# Changing a nanobody against a Vibrio N-acetyltransferase

The target is an N-acetyltransferase family protein from Vibrio.

Target sequence: SLFSSTTKYQLYVATENGVLLGFACSQQYRAISAFDDTVEVTVYLAQEAKGKGLGSKLYTQLFSSIRAYGVHRVLSGVALPNDASVALHKRFGFREVGVFNEYAKKHGQYISSVWLEKAFNVESAL

Starting nanobody, numbered sequentially along the chain: QVQLQESGGGLVQAGGSLRLSCAASGTIYEPEVMGWYRQAPGKERELVAGITSGGVTVYADSVKGRFTISRDNAKNTVYLQMNSLKPEDTAVYYCAVFLLPDPRSGIFPTYWGQGTQVTVSS

A model of the two together, with the target as the first chain:
């Protein structure tokens, strides 16, 4: 088993037969105290992990583990195109907020991202 | 084209320390997650420690409090400081990186180093 941090910032790594299959993490959105109750999350899967439901398992574990730490909103940026990741996020209650067009550059190519938001405060409202 | 170069393994007495390094080269992408795995004879490869580009870490229960992972994002290099070593830590240690995918291909590339032997004698 793996030991993760005891804060709202956690990393889960999936390995099978010595092969890295993917990860999910929660990270600080911005180093400004006004944003302390907002986290940014990321999930990535290796080619070998496709079609196995791993993204859902990683996010289930991640969201369960951060529930106790006062997280109010969860943000995720998904580089486009990536229909599978967008679909995964929507299944977990994220909704699209908007697209940043060509705001990053990798391999000499400009890359767009869609940004999604999940409300996380329902449990604290009892 | 990603190449991983590991260093820092060796033979050490129980209670001693070693520091492993792994530099990633040959890519213009910064690795999103870097980490260390180990494989002892007759056992499956297991995660020892991982770290994101933002500094979020995870450790195996067996090494918590004794090992520290860190990274230098400018150099794409990950380190594992191993203190209070035990014979049970004897294994081949592998560096692993997980890169952000190229959106055009949809491939989530992962890369492994060739491994470095750590042997802890009693």
């Amino acid at each position: 088993s793996l030991f993760s941090s005891t804060t709202k910032y956690q990393l889960y790594v999936a390995t099978e037969n010595g092969v890295l299959l993917g990860f999910a993490c929660s990270q600080q959105y911005r180093a400004i105290s006004a944003f302390d109750d907002t986290v940014e999350v990321t999930v990535y899967l290796a080619q070998e992990a496709k079609g196995k439901g791993l993204g859902s398992k990683l996010y289930t574990q991640l969201f369960s583990s951060i529930r106790a730490y006062g997280v109010h909103r969860v943000l995720s940026g998904v580089a486009l195109p990536n229909d599978a990741s967008v679909a995964l996020h929507k299944r977990f209650g994220f909704r699209e907020v908007g697209v940043f067009n060509e705001y990053a550059k990798k391999h000499g190519q400009y890359i767009s991202s869609v940004w999604l938001e999940k409300a996380f405060n329902v449990e604290s409202a009892l | 084209q990603v190449q991983l170069q590991e260093s820092g393994g060796g033979l050490v007495q129980a209670g001693g320390s070693l520091r492993l390094s792994c530099a990633a080269s040959g890519t213009i992408y910064e690795p999103e997650v870097m980490g260390w795995y180990r494989q002892a004879p007759g056992k499956e490869r297991e995660l020892v420690a991982g770290i994101t580009s933002g500094g979020v870490t995870v450790y195996a229960d067996s090494v918590k409090g004794r090992f520290t992972i860190s990274r230098d994002n400018a150099k794409n290099t990950v380190y594992l400081q191993m203190n209070s070593l035990k014979p049970e830590d004897t294994a081949v240690y592998y560096c692993a990186v997980f890169l952000l995918p190229d959106p055009r291909s949809g491939i989530f590339p992962t890369y492994w180093g060739q491994g470095t032997q750590v042997t802890v004698s009693s």

All structures and binding effects described here come from computation, not from experiment.

## Design 1: I28Q and F98L

With I28Q in CDR1 and F98L in CDR3, the design scores about level with the starting nanobody. Binder I28 only grazes target H107, and Q28 finds no lasting partner. L98 keeps the phenylalanine's contact with target L20 and also reaches F23, suggesting that a smaller hydrophobic side chain can serve here. The starting sequence remains the reference, the design on which further changes are built.

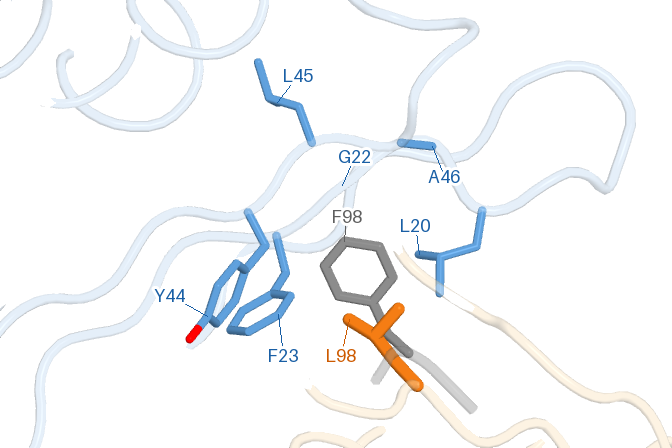
F98L near target L20, G22 and F23, with the old side chain in gray, the new one in orange and target residues in blue. Throughout, dashed lines are the polar contacts of just the one model drawn; the text counts only contacts that most of the models share.

## Design 2: E32L and P101Q

Combining E32L in CDR1 with P101Q in CDR3 has a positive predicted effect. Binder E32 lies against target F23, whereas L32 meets both F23 and Y44, and these aromatic rings plausibly suit leucine better than a charged group. Meanwhile, Q101 gives up the proline's contact with target Y44 and only brushes H107. This comparison alone cannot divide the credit, and both changes enter the new reference.

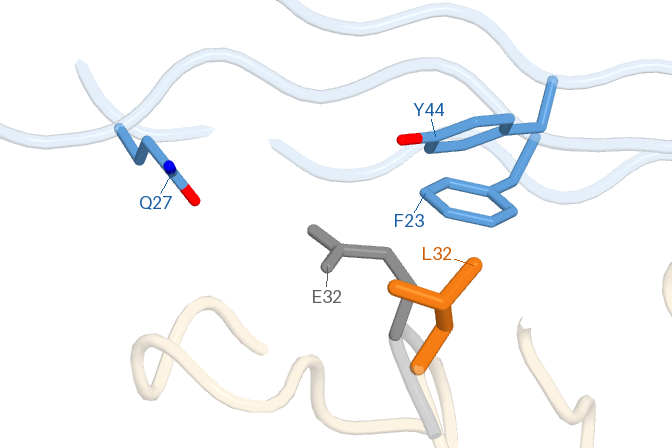
E32L beside target F23, Q27 and Y44.

## Design 3: V58G and Y59E

The CDR2 changes V58G and Y59E leave the modelled interaction about the same. Binder V58 rests on target L11, while glycine only skims L11 and F3. Position 59 goes from no stable contact to a faint one with target F3 and S4. Binder L47 picks up target V13, but F108 loses target A46. This edge of the interface seems tolerant, and neither change is kept.

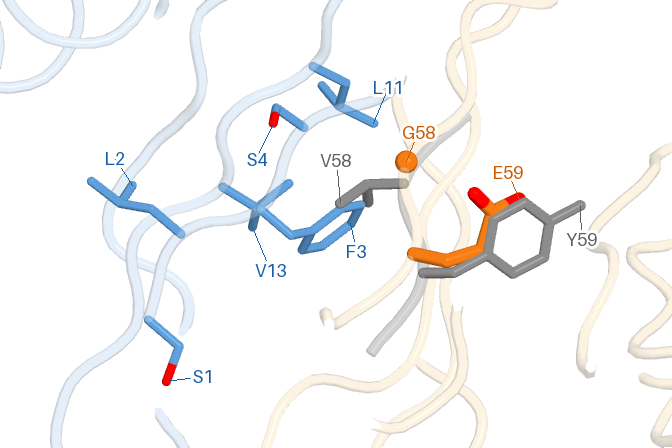
V58G and Y59E near target F3, S4, L11 and V13.

## Design 4: L32I and F108Q

The design carrying L32I and F108Q scores far below the reference. In the reference, binder L32 contacts target F23 and Y44, and F108 in CDR3 covers target Y44, L45 and A46. The variant cannot be placed reliably, so its contacts are unknown. Isoleucine's branching may fit poorly, or glutamine may be too polar for this patch. Both changes are dropped.

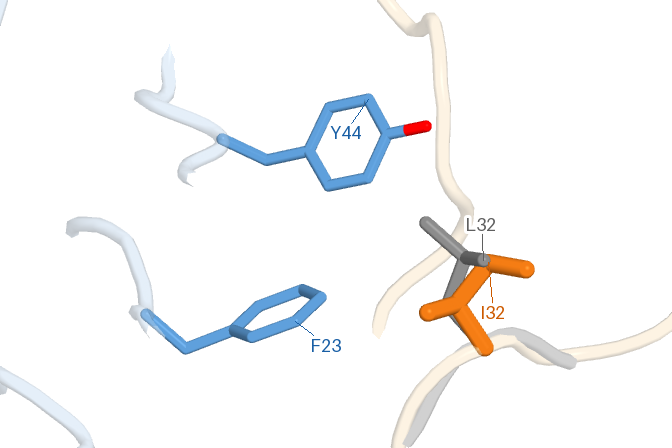
L32I laid onto the reference's pose, beside target F23 and Y44.

## Design 5: I51M and V56F

With I51M and V56F in CDR2, the modelled interaction gets much weaker. Binder I51 hardly reaches target L11, but V56 nestles against the target strand residues Y9, Q10, L11 and Q27. A phenyl ring may be too large for that space, although the variant has no dependable pose and methionine could contribute. The reference stands.

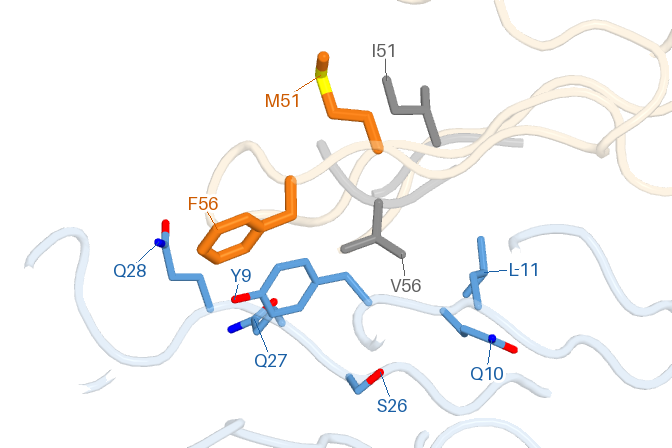
V56F and I51M with target Y9, Q10, L11 and Q27.

## Design 6: T52W and R104E

The predicted effect of T52W in CDR2 with R104E in CDR3 is strongly negative. Binder T52 fits against target L11 and C25. Binder R104 stretches across target A79, L80, P81 and I111 and hydrogen-bonds to Q109. No trustworthy arrangement emerges for the variant. Tryptophan could crowd the first site, and glutamate lacks arginine's reach and hydrogen-bond donors at the second. Neither is retained.

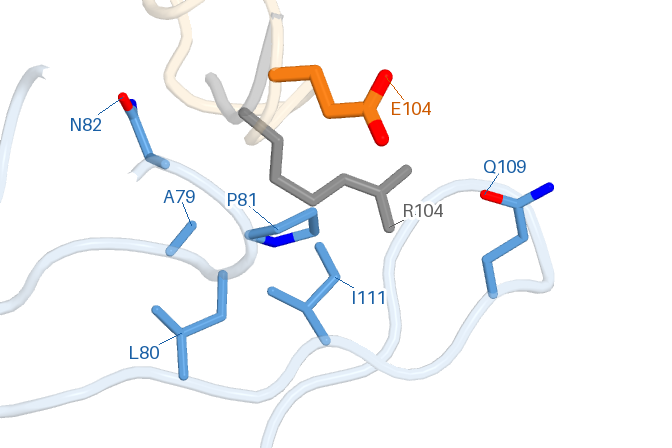
R104E among target A79, L80, P81, Q109 and I111.

## Design 7: L32E

Reverting position 32 with L32E makes the modelled interaction weaker. Glutamate still touches target F23 and forms a salt bridge with K106, but it loses Y44. Because binder Q101 stays in place, this design isolates the value of leucine. Nonpolar contact with the aromatic pair appears to be worth more than the salt bridge, and the reference keeps L32.

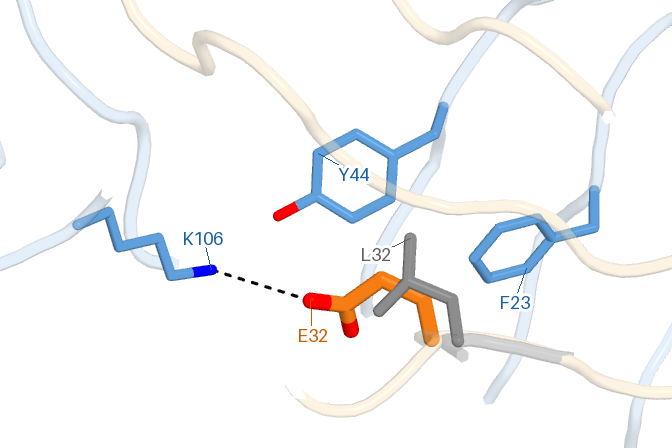
L32E with target F23, Y44 and K106.

## Design 8: V56F and F98L

Pairing V56F with F98L gives a design that scores far below the reference. Before the changes, binder V56 contacts target Y9, Q10, L11 and Q27, and F98 contacts target L20, G22 and F23. Afterwards, the nanobody's placement is uncertain. Suspicion falls on V56F, which is shared with design 5, whereas F98L is tolerated in the different background of design 1. The pair is discarded.

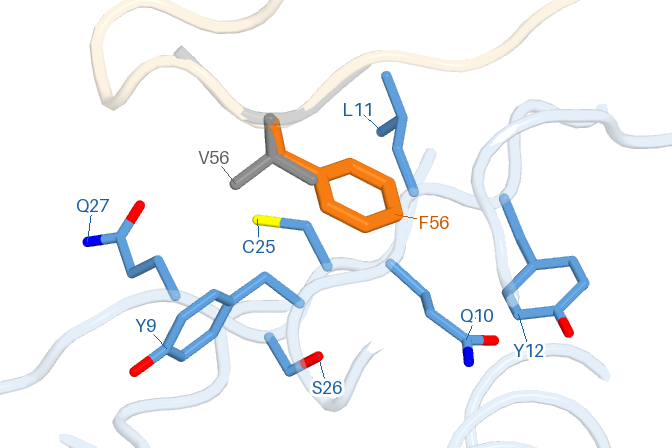
V56F laid onto the reference's pose, near target Y9, Q10, L11 and Q27.

## Design 9: V56Y and F98W

Together, V56Y and F98W have a large negative predicted effect. Both enlarge side chains that already lie against target strands, around Y9 to L11 and around L20 to F23 respectively. Crowding is a reasonable guess, but there is no reliable model of the complex to confirm it. The reference is unchanged.

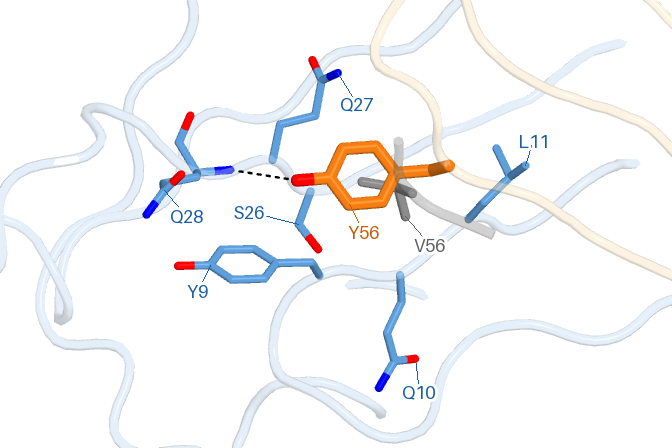
V56Y beside target Y9, Q10, L11 and Q27.

## Design 10: F98D and F108W

When CDR3 takes F98D and F108W, the modelled interaction gets far weaker. Aspartate brings a charge to the position facing target L20, G22 and F23, where shedding water would probably be costly. Tryptophan adds bulk where binder F108 meets target Y44, L45 and A46. With the pose unresolved, either could be responsible, and neither goes forward.

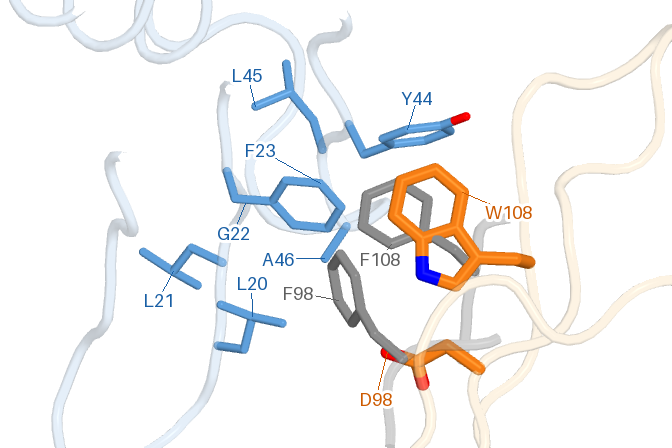
F108W and F98D near target L20, F23, Y44, L45 and A46.

## Design 11: G54R and T110A

With G54R in CDR2 and T110A in CDR3, the design scores above the reference. Binder G54 has no consistent partner, but arginine lies along target Q27, hydrogen-bonds to it and forms a salt bridge with E40. A110 preserves the threonine's contact with target L20.

Nearby, binder T52 gains a hydrogen bond to target Q27, while V56 loses target L11 and F108 loses target L45 and A46. The new polar network is an attractive explanation, though arginine is not tested apart from alanine. Both changes join the reference.

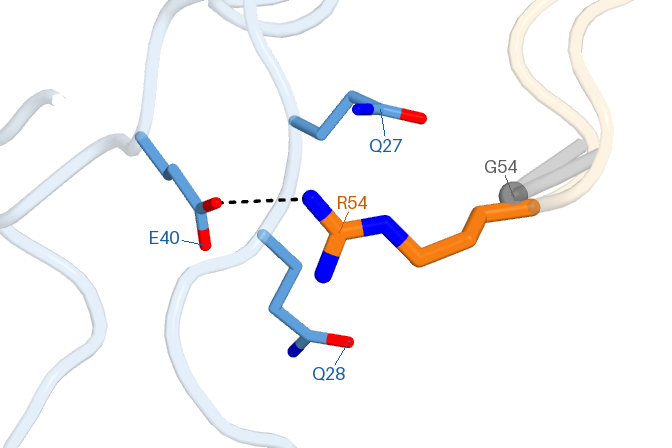
G54R with target Q27, Q28 and E40.

## Design 12: V56Q and Y111I

For V56Q with the CDR3 change Y111I, the predicted effect is strongly negative. Q56 trades valine's contacts with target Y9, Q10 and Q27 for a hydrogen bond to the backbone of S26. Binder T52 also loses its contact with target C25 and its hydrogen bond to Q27. Y111 only grazes target L20, and I111 has no stable contact. The losses point toward a disturbed CDR2 without clearing Y111I, and both changes are set aside.

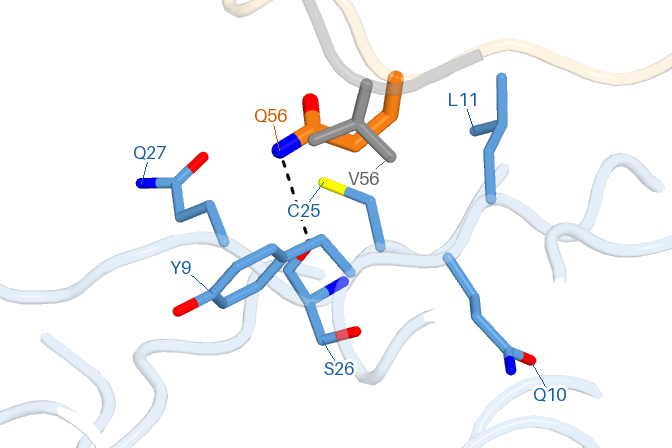
V56Q near target Y9, Q10, S26 and Q27.

## Design 13: F108V

On its own, F108V makes the modelled interaction stronger. Valine keeps the contact with target Y44, and the backbones of binder V108 and G106 now hydrogen-bond to the backbone of target L45. The smaller side chain seems to let CDR3 settle against that strand while staying nonpolar, unlike the glutamine of design 4. This apparently outweighs the loss of backbone hydrogen bonds from binder P103 and S105 to target N82 and K50. The design becomes the reference.

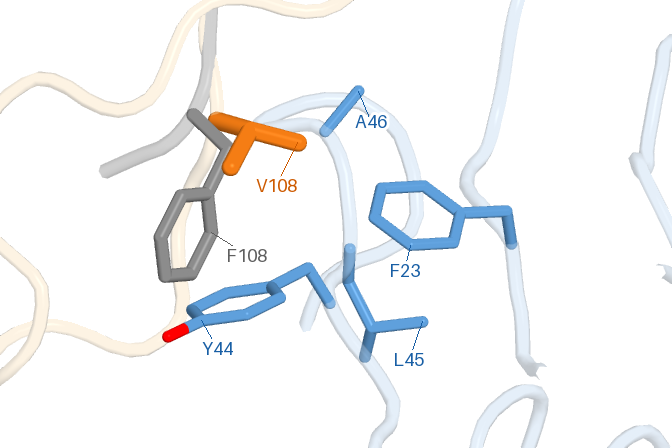
F108V beside target F23, Y44, L45 and A46.

## Design 14: V33L and V56I

Adding V33L in CDR1 and V56I in CDR2 yields a design that scores below the reference. Both positions keep their partners, with L33 adding target V13 and I56 adding target L11. However, binder T52 loses its hydrogen bond to target Q27, and R54 loses its salt bridge with target E40. Even modest extra bulk may shift CDR2 enough to disrupt these polar links. Both valines stay.

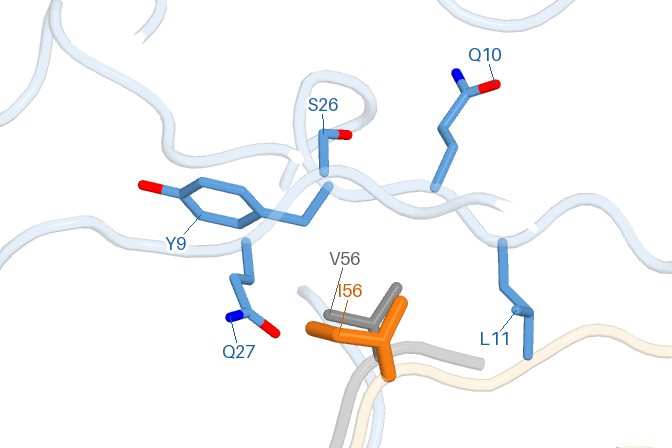
V56I with target Y9, Q10, L11 and Q27.

## Design 15: T52F and I107L

With T52F and I107L, the modelled interaction gets much weaker. In the reference, binder T52 touches target L11 and C25 and hydrogen-bonds to Q27, while I107 in CDR3 rests against target A46 and Q47. The variant has no convincing placement. Phenylalanine adds bulk and removes the hydroxyl, echoing T52W, but neither aromatic change is tested alone. The reference is retained.

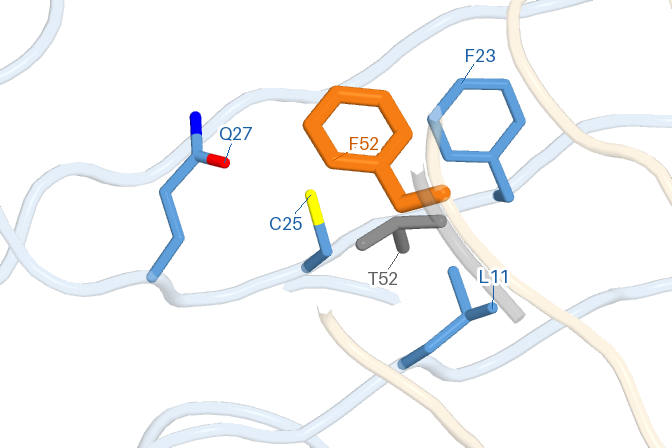
T52F among target L11, F23, C25 and Q27.

## The final design

Design 13 is the best overall. It carries E32L, G54R, P101Q, F108V and T110A, scores far above the starting nanobody and has a confidently predicted interface.

Final sequence: QVQLQESGGGLVQAGGSLRLSCAASGTIYEPLVMGWYRQAPGKERELVAGITSRGVTVYADSVKGRFTISRDNAKNTVYLQMNSLKPEDTAVYYCAVFLLQDPRSGIVPAYWGQGTQVTVSS

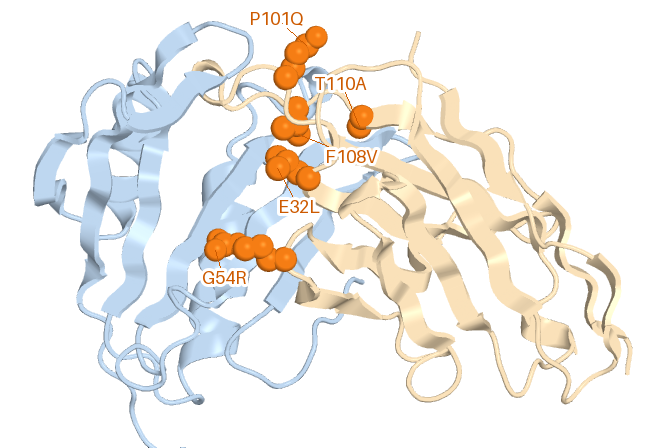
The final complex, with the target in pale blue, the binder in pale orange and side chains that differ from the start as orange spheres.

## What this target wants from a binder

The predictions favor nonpolar side chains of suitable size over target L20, F23 and Y44. The clearest evidence is for leucine over glutamate at binder position 32, and for valine over phenylalanine at 108, where the backbone pairs with target L45. Position 98 appears to suit a hydrophobic residue such as phenylalanine, and alanine suffices at 110.

In CDR2, the favored arrangement is compact T52 and V56 against the target's strands, with R54 reaching target Q27 and E40. In CDR3, R104 spans target A79 to P81 and hydrogen-bonds to Q109. These preferences are less certain because they rest on paired changes. Binder positions 28, 58 and 59 look more forgiving.

The predictions disfavor designs with aromatics at 52, larger or polar replacements for V56, acidic residues at 32, 98 or 104, and glutamine or tryptophan at 108. An added contact or salt bridge is not enough by itself, since its predicted value depends on what the rest of the interface gives up.